Researcher: The target is an alcohol dehydrogenase from Bacillales, possibly just one domain: MPDQLTYQQGAAIPVAGKTALESMRELDLKAGDYLFVAGASGAIGTYIIQLAKAQGIHVAGSASKRNHEYMQSLGADKTVDYHDADWPKQVRDWAKGGVTASLAIQPGTEKDSMQVVKDGGKVITVSGYGLNLNPERNITVRQMGHHPETQKKVIELVKQFAAGKIQLVIEKEFSFEEALEALKKTETRHARGKLVVNVRE

The starting binder is a nanobody, numbered sequentially along its chain: QVQLVESGGGLVRPGGSLRLSCAASGSSFEFLIMGWYRQAPGKQRELVARIYTNDSTDYADSVKGRFTISRDNAKNAVYLQMNSLKPEDTAVYYCNAERTLFGRRNYWGQGTQVTVSS

Predicted complex (target, then binder):
Amino acid sequence: MPDQLTYQQGAAIPVAGKTALESMRELDLKAGDYLFVAGASGAIGTYIIQLAKAQGIHVAGSASKRNHEYMQSLGADKTVDYHDADWPKQVRDWAKGGVTASLAIQPGTEKDSMQVVKDGGKVITVSGYGLNLNPERNITVRQMGHHPETQKKVIELVKQFAAGKIQLVIEKEFSFEEALEALKKTETRHARGKLVVNVRE
Amino acid sequence: QVQLVESGGGLVRPGGSLRLSCAASGSSFEFLIMGWYRQAPGKQRELVARIYTNDSTDYADSVKGRFTISRDNAKNAVYLQMNSLKPEDTAVYYCNAERTLFGRRNYWGQGTQVTVSS
Repeated sequence: MPDQLTYQQGAAIPVAGKTALESMRELDLKAGDYLFVAGASGAIGTYIIQLAKAQGIHVAGSASKRNHEYMQSLGADKTVDYHDADWPKQVRDWAKGGVTASLAIQPGTEKDSMQVVKDGGKVITVSGYGLNLNPERNITVRQMGHHPETQKKVIELVKQFAAGKIQLVIEKEFSFEEALEALKKTETRHARGKLVVNVRE
Repeated sequence: QVQLVESGGGLVRPGGSLRLSCAASGSSFEFLIMGWYRQAPGKQRELVARIYTNDSTDYADSVKGRFTISRDNAKNAVYLQMNSLKPEDTAVYYCNAERTLFGRRNYWGQGTQVTVSS
């Protein structure tokens, strides 16, 4: 799984990582809170999962089922498929009646996100779509905004990614040497991009 | 790589106070979960206090109200203020850093001894 840190992930940090940081700022959650992320398998969603976990937040996300294992590997505590008619109940049950807040990444998910939020909770939208909704149960709907200090945090996030990438390169070098030893005794064909899984997790 | 160096341990009488410090080097500190763990002789290492990247905190029940964890991101440091110390707080205290972003990894310091004795 650490060998899944790709150049594409790193290149996305200036935009998707910034959006994720701005969203977490607007959400303003504390350790132990519950977060639902609508549309959680894309670049923004996967950064949100990881950032929420670093803040001690319980996080659930929706995505097609094939992405659930990956989301769980990033720290998602609950994954749901929006094709399941009972997905809102699954989230509410997991969150003991409702999440503290929801993040609606994809346009049009704001209304569905409100049904899993507890009374008085928040729905934050990335796109601004759905701000005209008439929320009930004292739920607040807001678009995430820009804050000048976020750019400094984006820089630190890029440094953290680079540190993780360097560590993976070192581990791949050792794993590559071990794979060469194994190849002498067995044949390895069509390895995925010639990536070698590291020997420690 | 993250390297952690603890300081501030020592001998103290019951009811006394100590402040532990942990200096971190390496990766961007503000995105690490920081914590203090302790291990008494013959016992398993246990969590004492944790501070998340948003400054939220968790404490073991046995230290709640007596210990306070804090962090200073500008100095790459985490602290544990220990008040009202009891003999059962005697242990080696370890600083921990947990990276959950871009691959999960834990880093540990070498530990500092705290002894609470009459």

How does it sit?

Modeller: All structures and outcomes here are computed predictions, not measurements. The nanobody's CDR1 and CDR3 loops lie against target helices, including Tyr47 to Gln55 and Glu156 to Phe161. CDR2 reaches the target's loops around Ala31 and Gly56.

Researcher: The binder's Phe102, in CDR3, rests against the target's Tyr47, Leu157, Gln160 and Phe161, and its backbone hydrogen-bonds to Gln50. Would the Phe102Leu mutant outcompete the starting design?

Modeller: No, it is predicted to lose badly. No reliable pose emerges. Leucine is hydrophobic too, but may be too small to span this largely nonpolar patch.

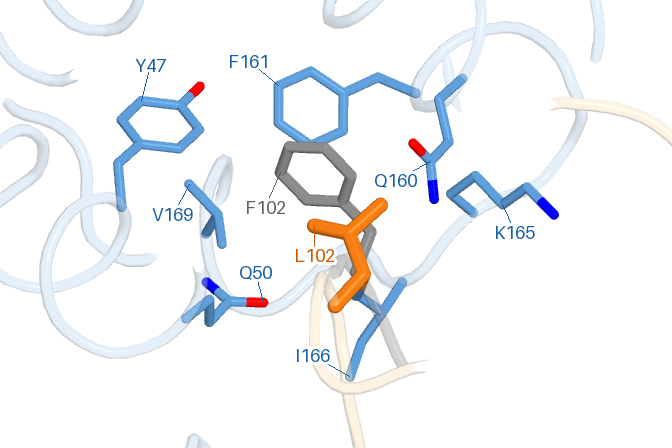
Phe102Leu near the target's Tyr47, Gln160 and Phe161, with the old side chain gray, the new one orange and target residues blue. The close-ups each come from a single predicted structure, whose polar contacts are dashed; the discussion ignores those that don't recur across predictions.

Researcher: Thr53, in CDR2, touches the target's Ala54 and hydrogen-bonds to its backbone. Leu101, in CDR3, meets the target's Gln50 and Leu51. What affinity change is expected from Thr53Ser with Leu101Lys?

Modeller: A large predicted decrease, with no dependable pose. Losing threonine's methyl or placing a charge against Leu51 could each be responsible.

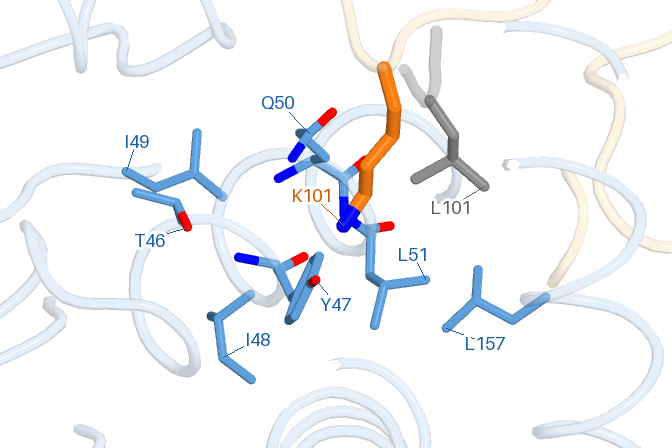
Leu101Lys, overlaid on the earlier pose, near the target's Tyr47, Gln50 and Leu51.

Researcher: Ser27, in CDR1, only grazes the target's Gln160. Any binding benefit from Ser27Lys?

Modeller: None; it is a severe predicted liability. The placement becomes uncertain, which so faint a contact doesn't explain.

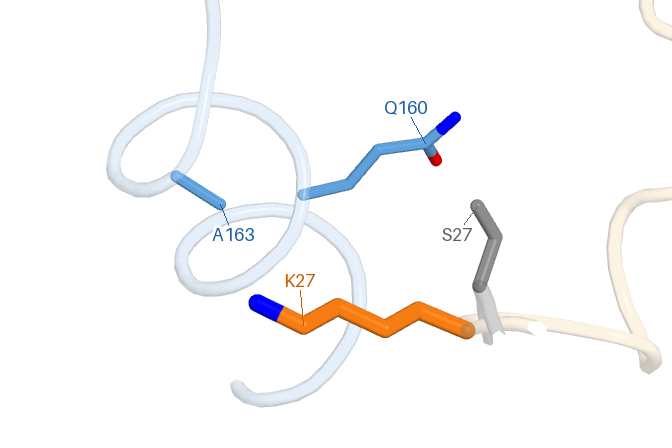
Ser27Lys near the target's Gln160 and Ala163.

Researcher: Leu101 and Phe102 together cover the target's Leu51, Tyr47 and Phe161. Which way does Leu101His with Phe102Tyr shift affinity?

Modeller: Downward; affinity likely drops steeply, and no clear pose remains. Both mutations bring polar groups to a greasy surface, a possible cost, though their effects can't be separated.

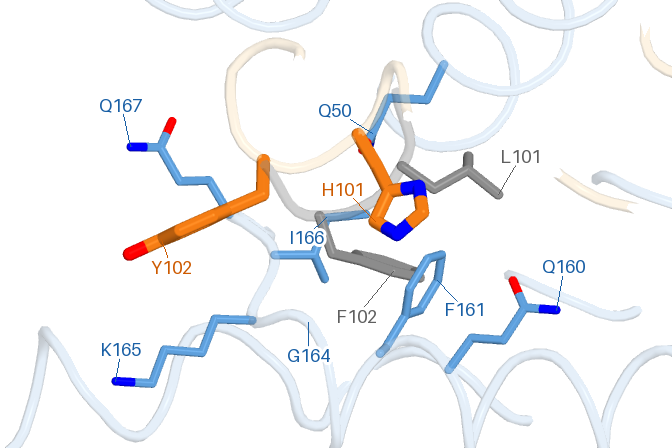
Leu101His and Phe102Tyr near the target's Gln50, Gln160 and Phe161.

Researcher: Tyr52, in CDR2, lies over the target's Ala31, Gln55 and Gly56. Is the Tyr52Trp mutant a stronger binder than the running best, or a weaker one?

Modeller: A stronger one in the prediction, and it becomes the running best. Tryptophan touches the same residues. Alanine and glycine leave the backbone accessible, so a broader ring probably covers that surface more fully.

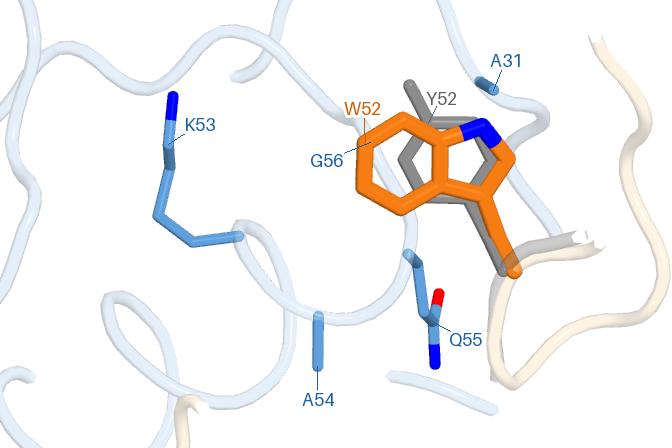
Tyr52Trp near the target's Ala31, Gln55 and Gly56.

Researcher: Leu101 leans on the target's Gln50 and Leu51, while Asn106, also in CDR3, has no lasting contact. Where does Leu101Ile with Asn106Asp stand against the running best?

Modeller: Far behind in predicted binding. Isoleucine keeps leucine's partners and aspartate stays clear of the target, though the binder's Phe31 loses the target's Leu21. These contacts don't reveal which mutation is responsible.

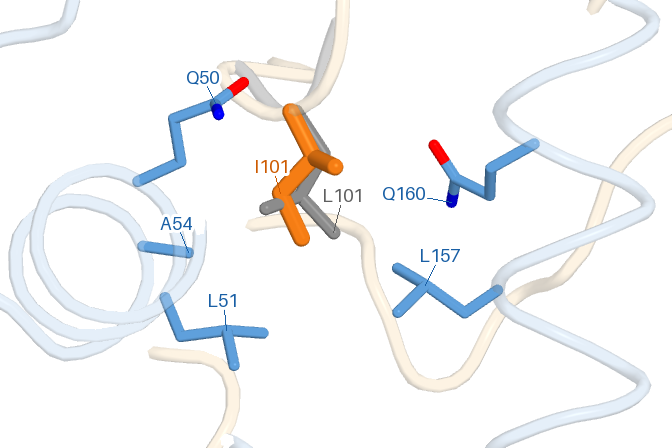
Leu101Ile near the target's Gln50, Leu51 and Ala54.

Researcher: Thr53 holds the backbone of the target's Ala54, and Arg104, in CDR3, has no regular partner. Would Thr53Tyr with Arg104Met outcompete the running best?

Modeller: No, it is expected to lose heavily, and its pose is unresolved. Tyrosine may be unable to reproduce threonine's close fit, but the lost arginine could matter too.

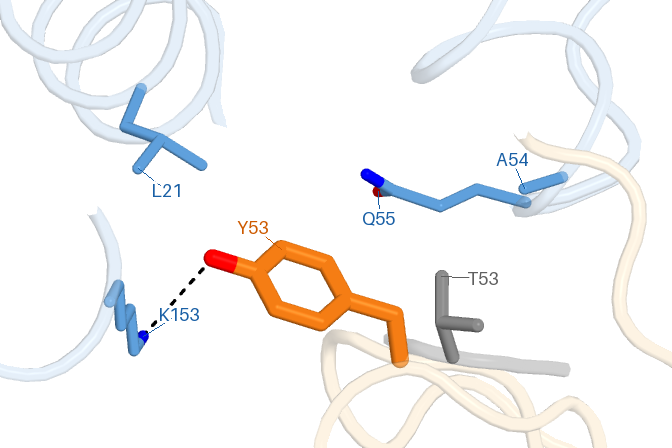
Thr53Tyr near the target's Leu21, Ala54 and Gln55.

Researcher: Leu32, in CDR1, just brushes the target's Gln160. What is the expected affinity change for Leu32Gly?

Modeller: A large predicted decrease, without a trustworthy pose. The contact hardly accounts for that. Perhaps leucine supports the loop's shape.

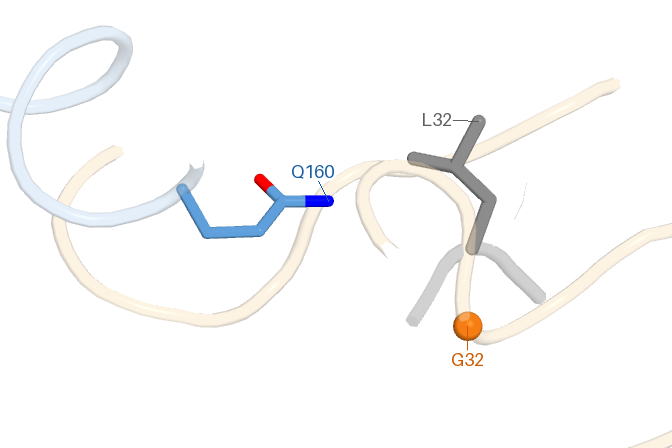
Leu32Gly, overlaid on the earlier pose, near the target's Gln160.

Researcher: Phe31, in CDR1, nestles among the target's Leu21, Leu51, Glu156, Leu157 and Gln160. Phe102 shares the latter two. Any benefit from Phe31Ile with Phe102Val?

Modeller: None; predicted binding suffers greatly, and no pose is convincing. Smaller, branched side chains probably leave gaps where the rings sit, although this says little about Phe31 alone.

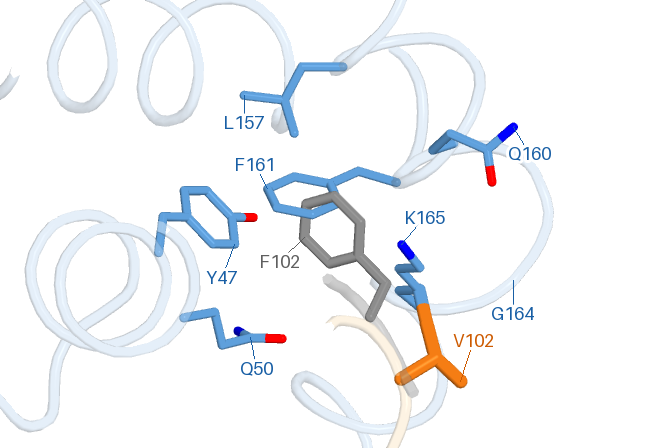
Phe102Val near the target's Tyr47, Leu157 and Phe161.

Researcher: Ser28, in CDR1, hydrogen-bonds to the target's Glu156 and Gln160, and Phe102 fills the patch by Tyr47. Which way does Ser28Tyr with Phe102Leu move affinity?

Modeller: Sharply downward, by the prediction. Tyrosine touches both partners without the hydrogen bonds. Leucine keeps the target's Gln50 and Phe161 and reaches Ile166, but loses Tyr47, Leu157 and Gln160. New contacts from the binder's Glu30 and Thr100 apparently can't compensate.

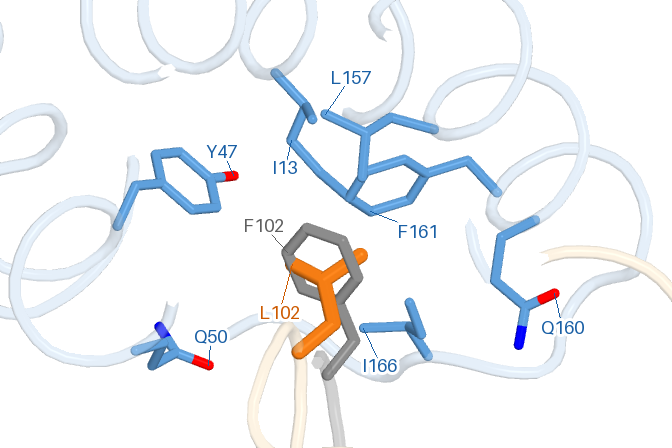
Phe102Leu near the target's Tyr47, Phe161 and Ile166.

Researcher: Asn106 makes no persistent target contact. Does Asn106Asp alone give a stronger binder or a weaker one?

Modeller: A much weaker one, as modelled, with no settled pose. The contacts offer no explanation, but this mutation could suffice to account for the earlier loss alongside Leu101Ile.

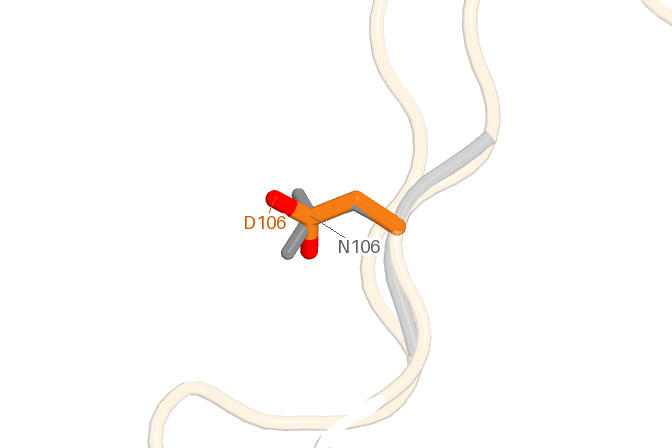
Asn106Asp, overlaid on the earlier pose, with no target residue close enough to draw.

Researcher: Ile33, in CDR1, sits against the target's Ala54, and Phe102 against Tyr47 and Phe161. Where does Ile33Leu with Phe102Leu stand?

Modeller: Far behind the running best in predicted binding, and it can't be placed reliably. Phe102Leu already does poorly alone, so the effect of Ile33Leu stays unknown.

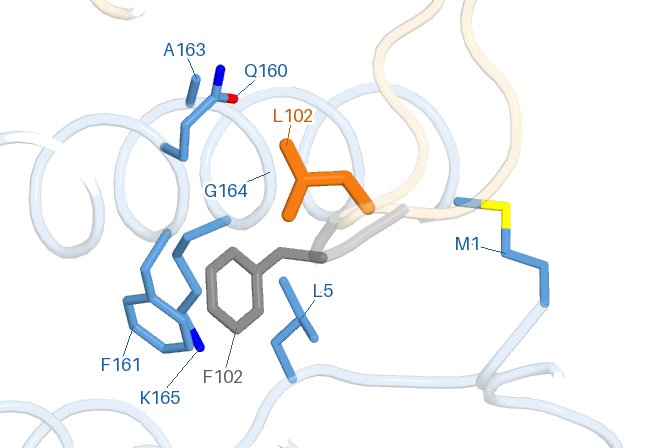
Phe102Leu, overlaid on the earlier pose, near the target's Gln160, Phe161 and Gly164.

Researcher: Thr100, in CDR3, scarcely reaches the target's Ala54, and Leu101 contacts Gln50 and Leu51. Would Thr100Val with Leu101Ile outcompete the running best?

Modeller: Yes, the prediction says it would, and both mutations join Trp52 in the running best. Valine settles against the target's Lys53 and Ala54, while isoleucine adds Ala54 to leucine's partners. The binder's Ser28 rearranges its hydrogen bonds. Better nonpolar coverage of this helix probably helps, though neither mutation can take sole credit.

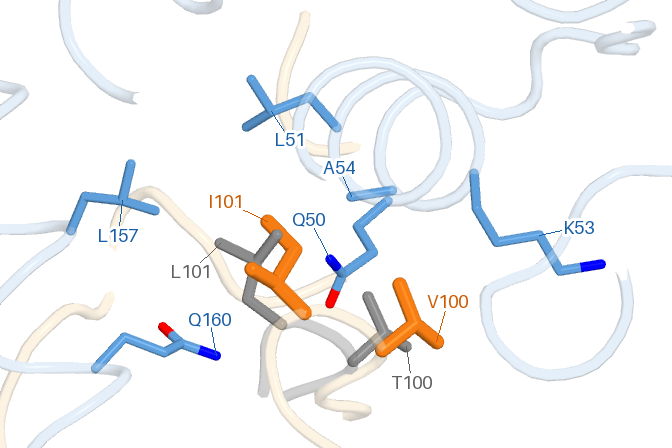
Thr100Val and Leu101Ile near the target's Gln50, Leu51, Lys53 and Ala54.

Researcher: Leu32 now has no consistent contact. Asn54, in CDR2, hydrogen-bonds to the backbone of the target's Leu29 and touches Gln55. What change is expected from Leu32Phe with Asn54Asp?

Modeller: A large drop in predicted affinity, with no credible pose. Aspartate can't donate a side-chain hydrogen bond as asparagine does, and replacing Leu32 may again disturb CDR1.

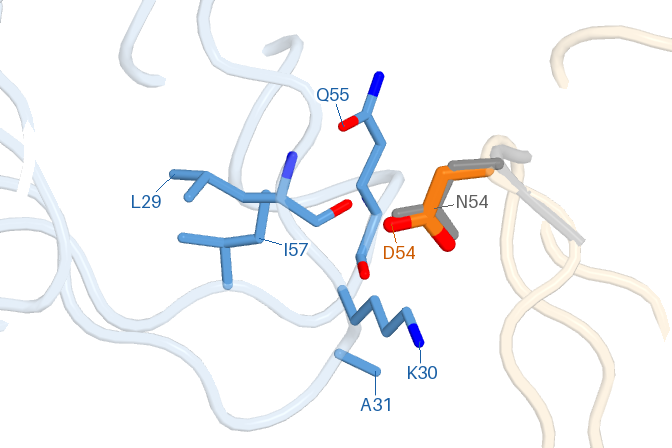
Asn54Asp, overlaid on the earlier pose, near the target's Leu29, Ala31 and Gln55.

Researcher: Ser28 bonds to the backbone of the target's Glu156 and Gln160, while Gly103, in CDR3, has no steady partner. Any benefit from Ser28Asp with Gly103Leu?

Modeller: None; the pair is a major predicted liability. Aspartate hydrogen-bonds to Gln160 but sits near the likewise negative Glu156, and leucine gains no lasting contact. The binder's Phe31 also loses the target's Leu21 and Leu51. Charge repulsion is plausible, as is strain from replacing glycine.

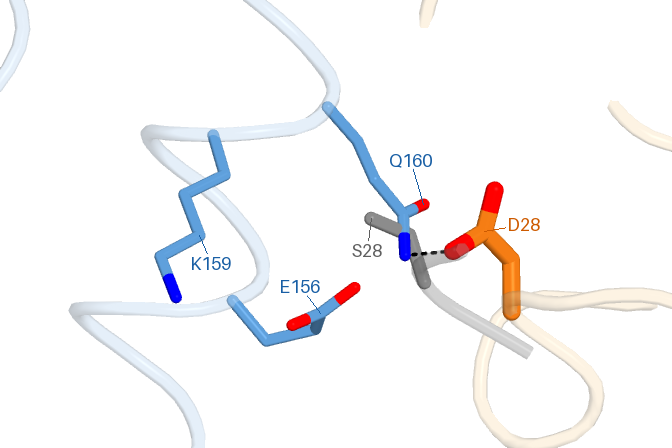
Ser28Asp near the target's Glu156, Lys159 and Gln160.

Researcher: Trp52 covers the target's Ala31, Gln55 and Gly56, and Ile101 meets Gln50, Leu51 and Ala54. Which way does Trp52Tyr with Ile101Leu shift affinity?

Modeller: Downward; it likely falls a long way. Tyrosine adds Ala54, leucine trades Ala54 for Gln160, and the binder's Val100 loses the target's Lys53. This fits the earlier gain from tryptophan and suggests Val100 alone isn't enough.

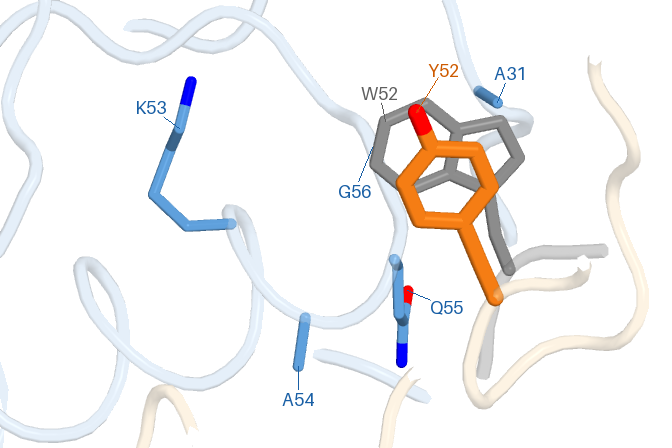
Trp52Tyr near the target's Ala31, Ala54, Gln55 and Gly56.

Researcher: Which design is best overall?

Modeller: The one carrying Tyr52Trp, Thr100Val and Leu101Ile. It is predicted to bind far better than the start, with moderate confidence in its interface. Its sequence is: QVQLVESGGGLVRPGGSLRLSCAASGSSFEFLIMGWYRQAPGKQRELVARIWTNDSTDYADSVKGRFTISRDNAKNAVYLQMNSLKPEDTAVYYCNAERVIFGRRNYWGQGTQVTVSS

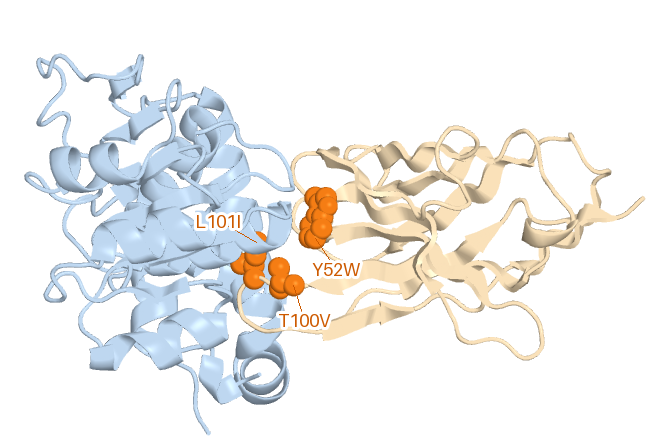
The whole final complex, with the target pale blue, the binder pale orange and side chains that differ from the start as orange spheres.

Researcher: What does this target want from a binder?

Modeller: The predictions favor a nonpolar core: Phe102 against the target's Tyr47, Leu157 and Phe161, and probably Phe31 against Leu21 and Leu51. They favor the broad ring of Trp52 over the target's Ala31 and Gly56, and the branched pair Val100 and Ile101 around its Ala54. The binder's small polar Ser28, Thr53 and Asn54 hydrogen-bond to the target's backbone and look worth keeping, though none is mutated alone.

The predictions disfavor shrinking Phe102 and, less certainly, placing polar side chains at binder position 101 or an acid beside the target's Glu156. They also disfavor Ser27Lys, Leu32Gly and Asn106Asp, so a position with little target contact isn't necessarily free to change.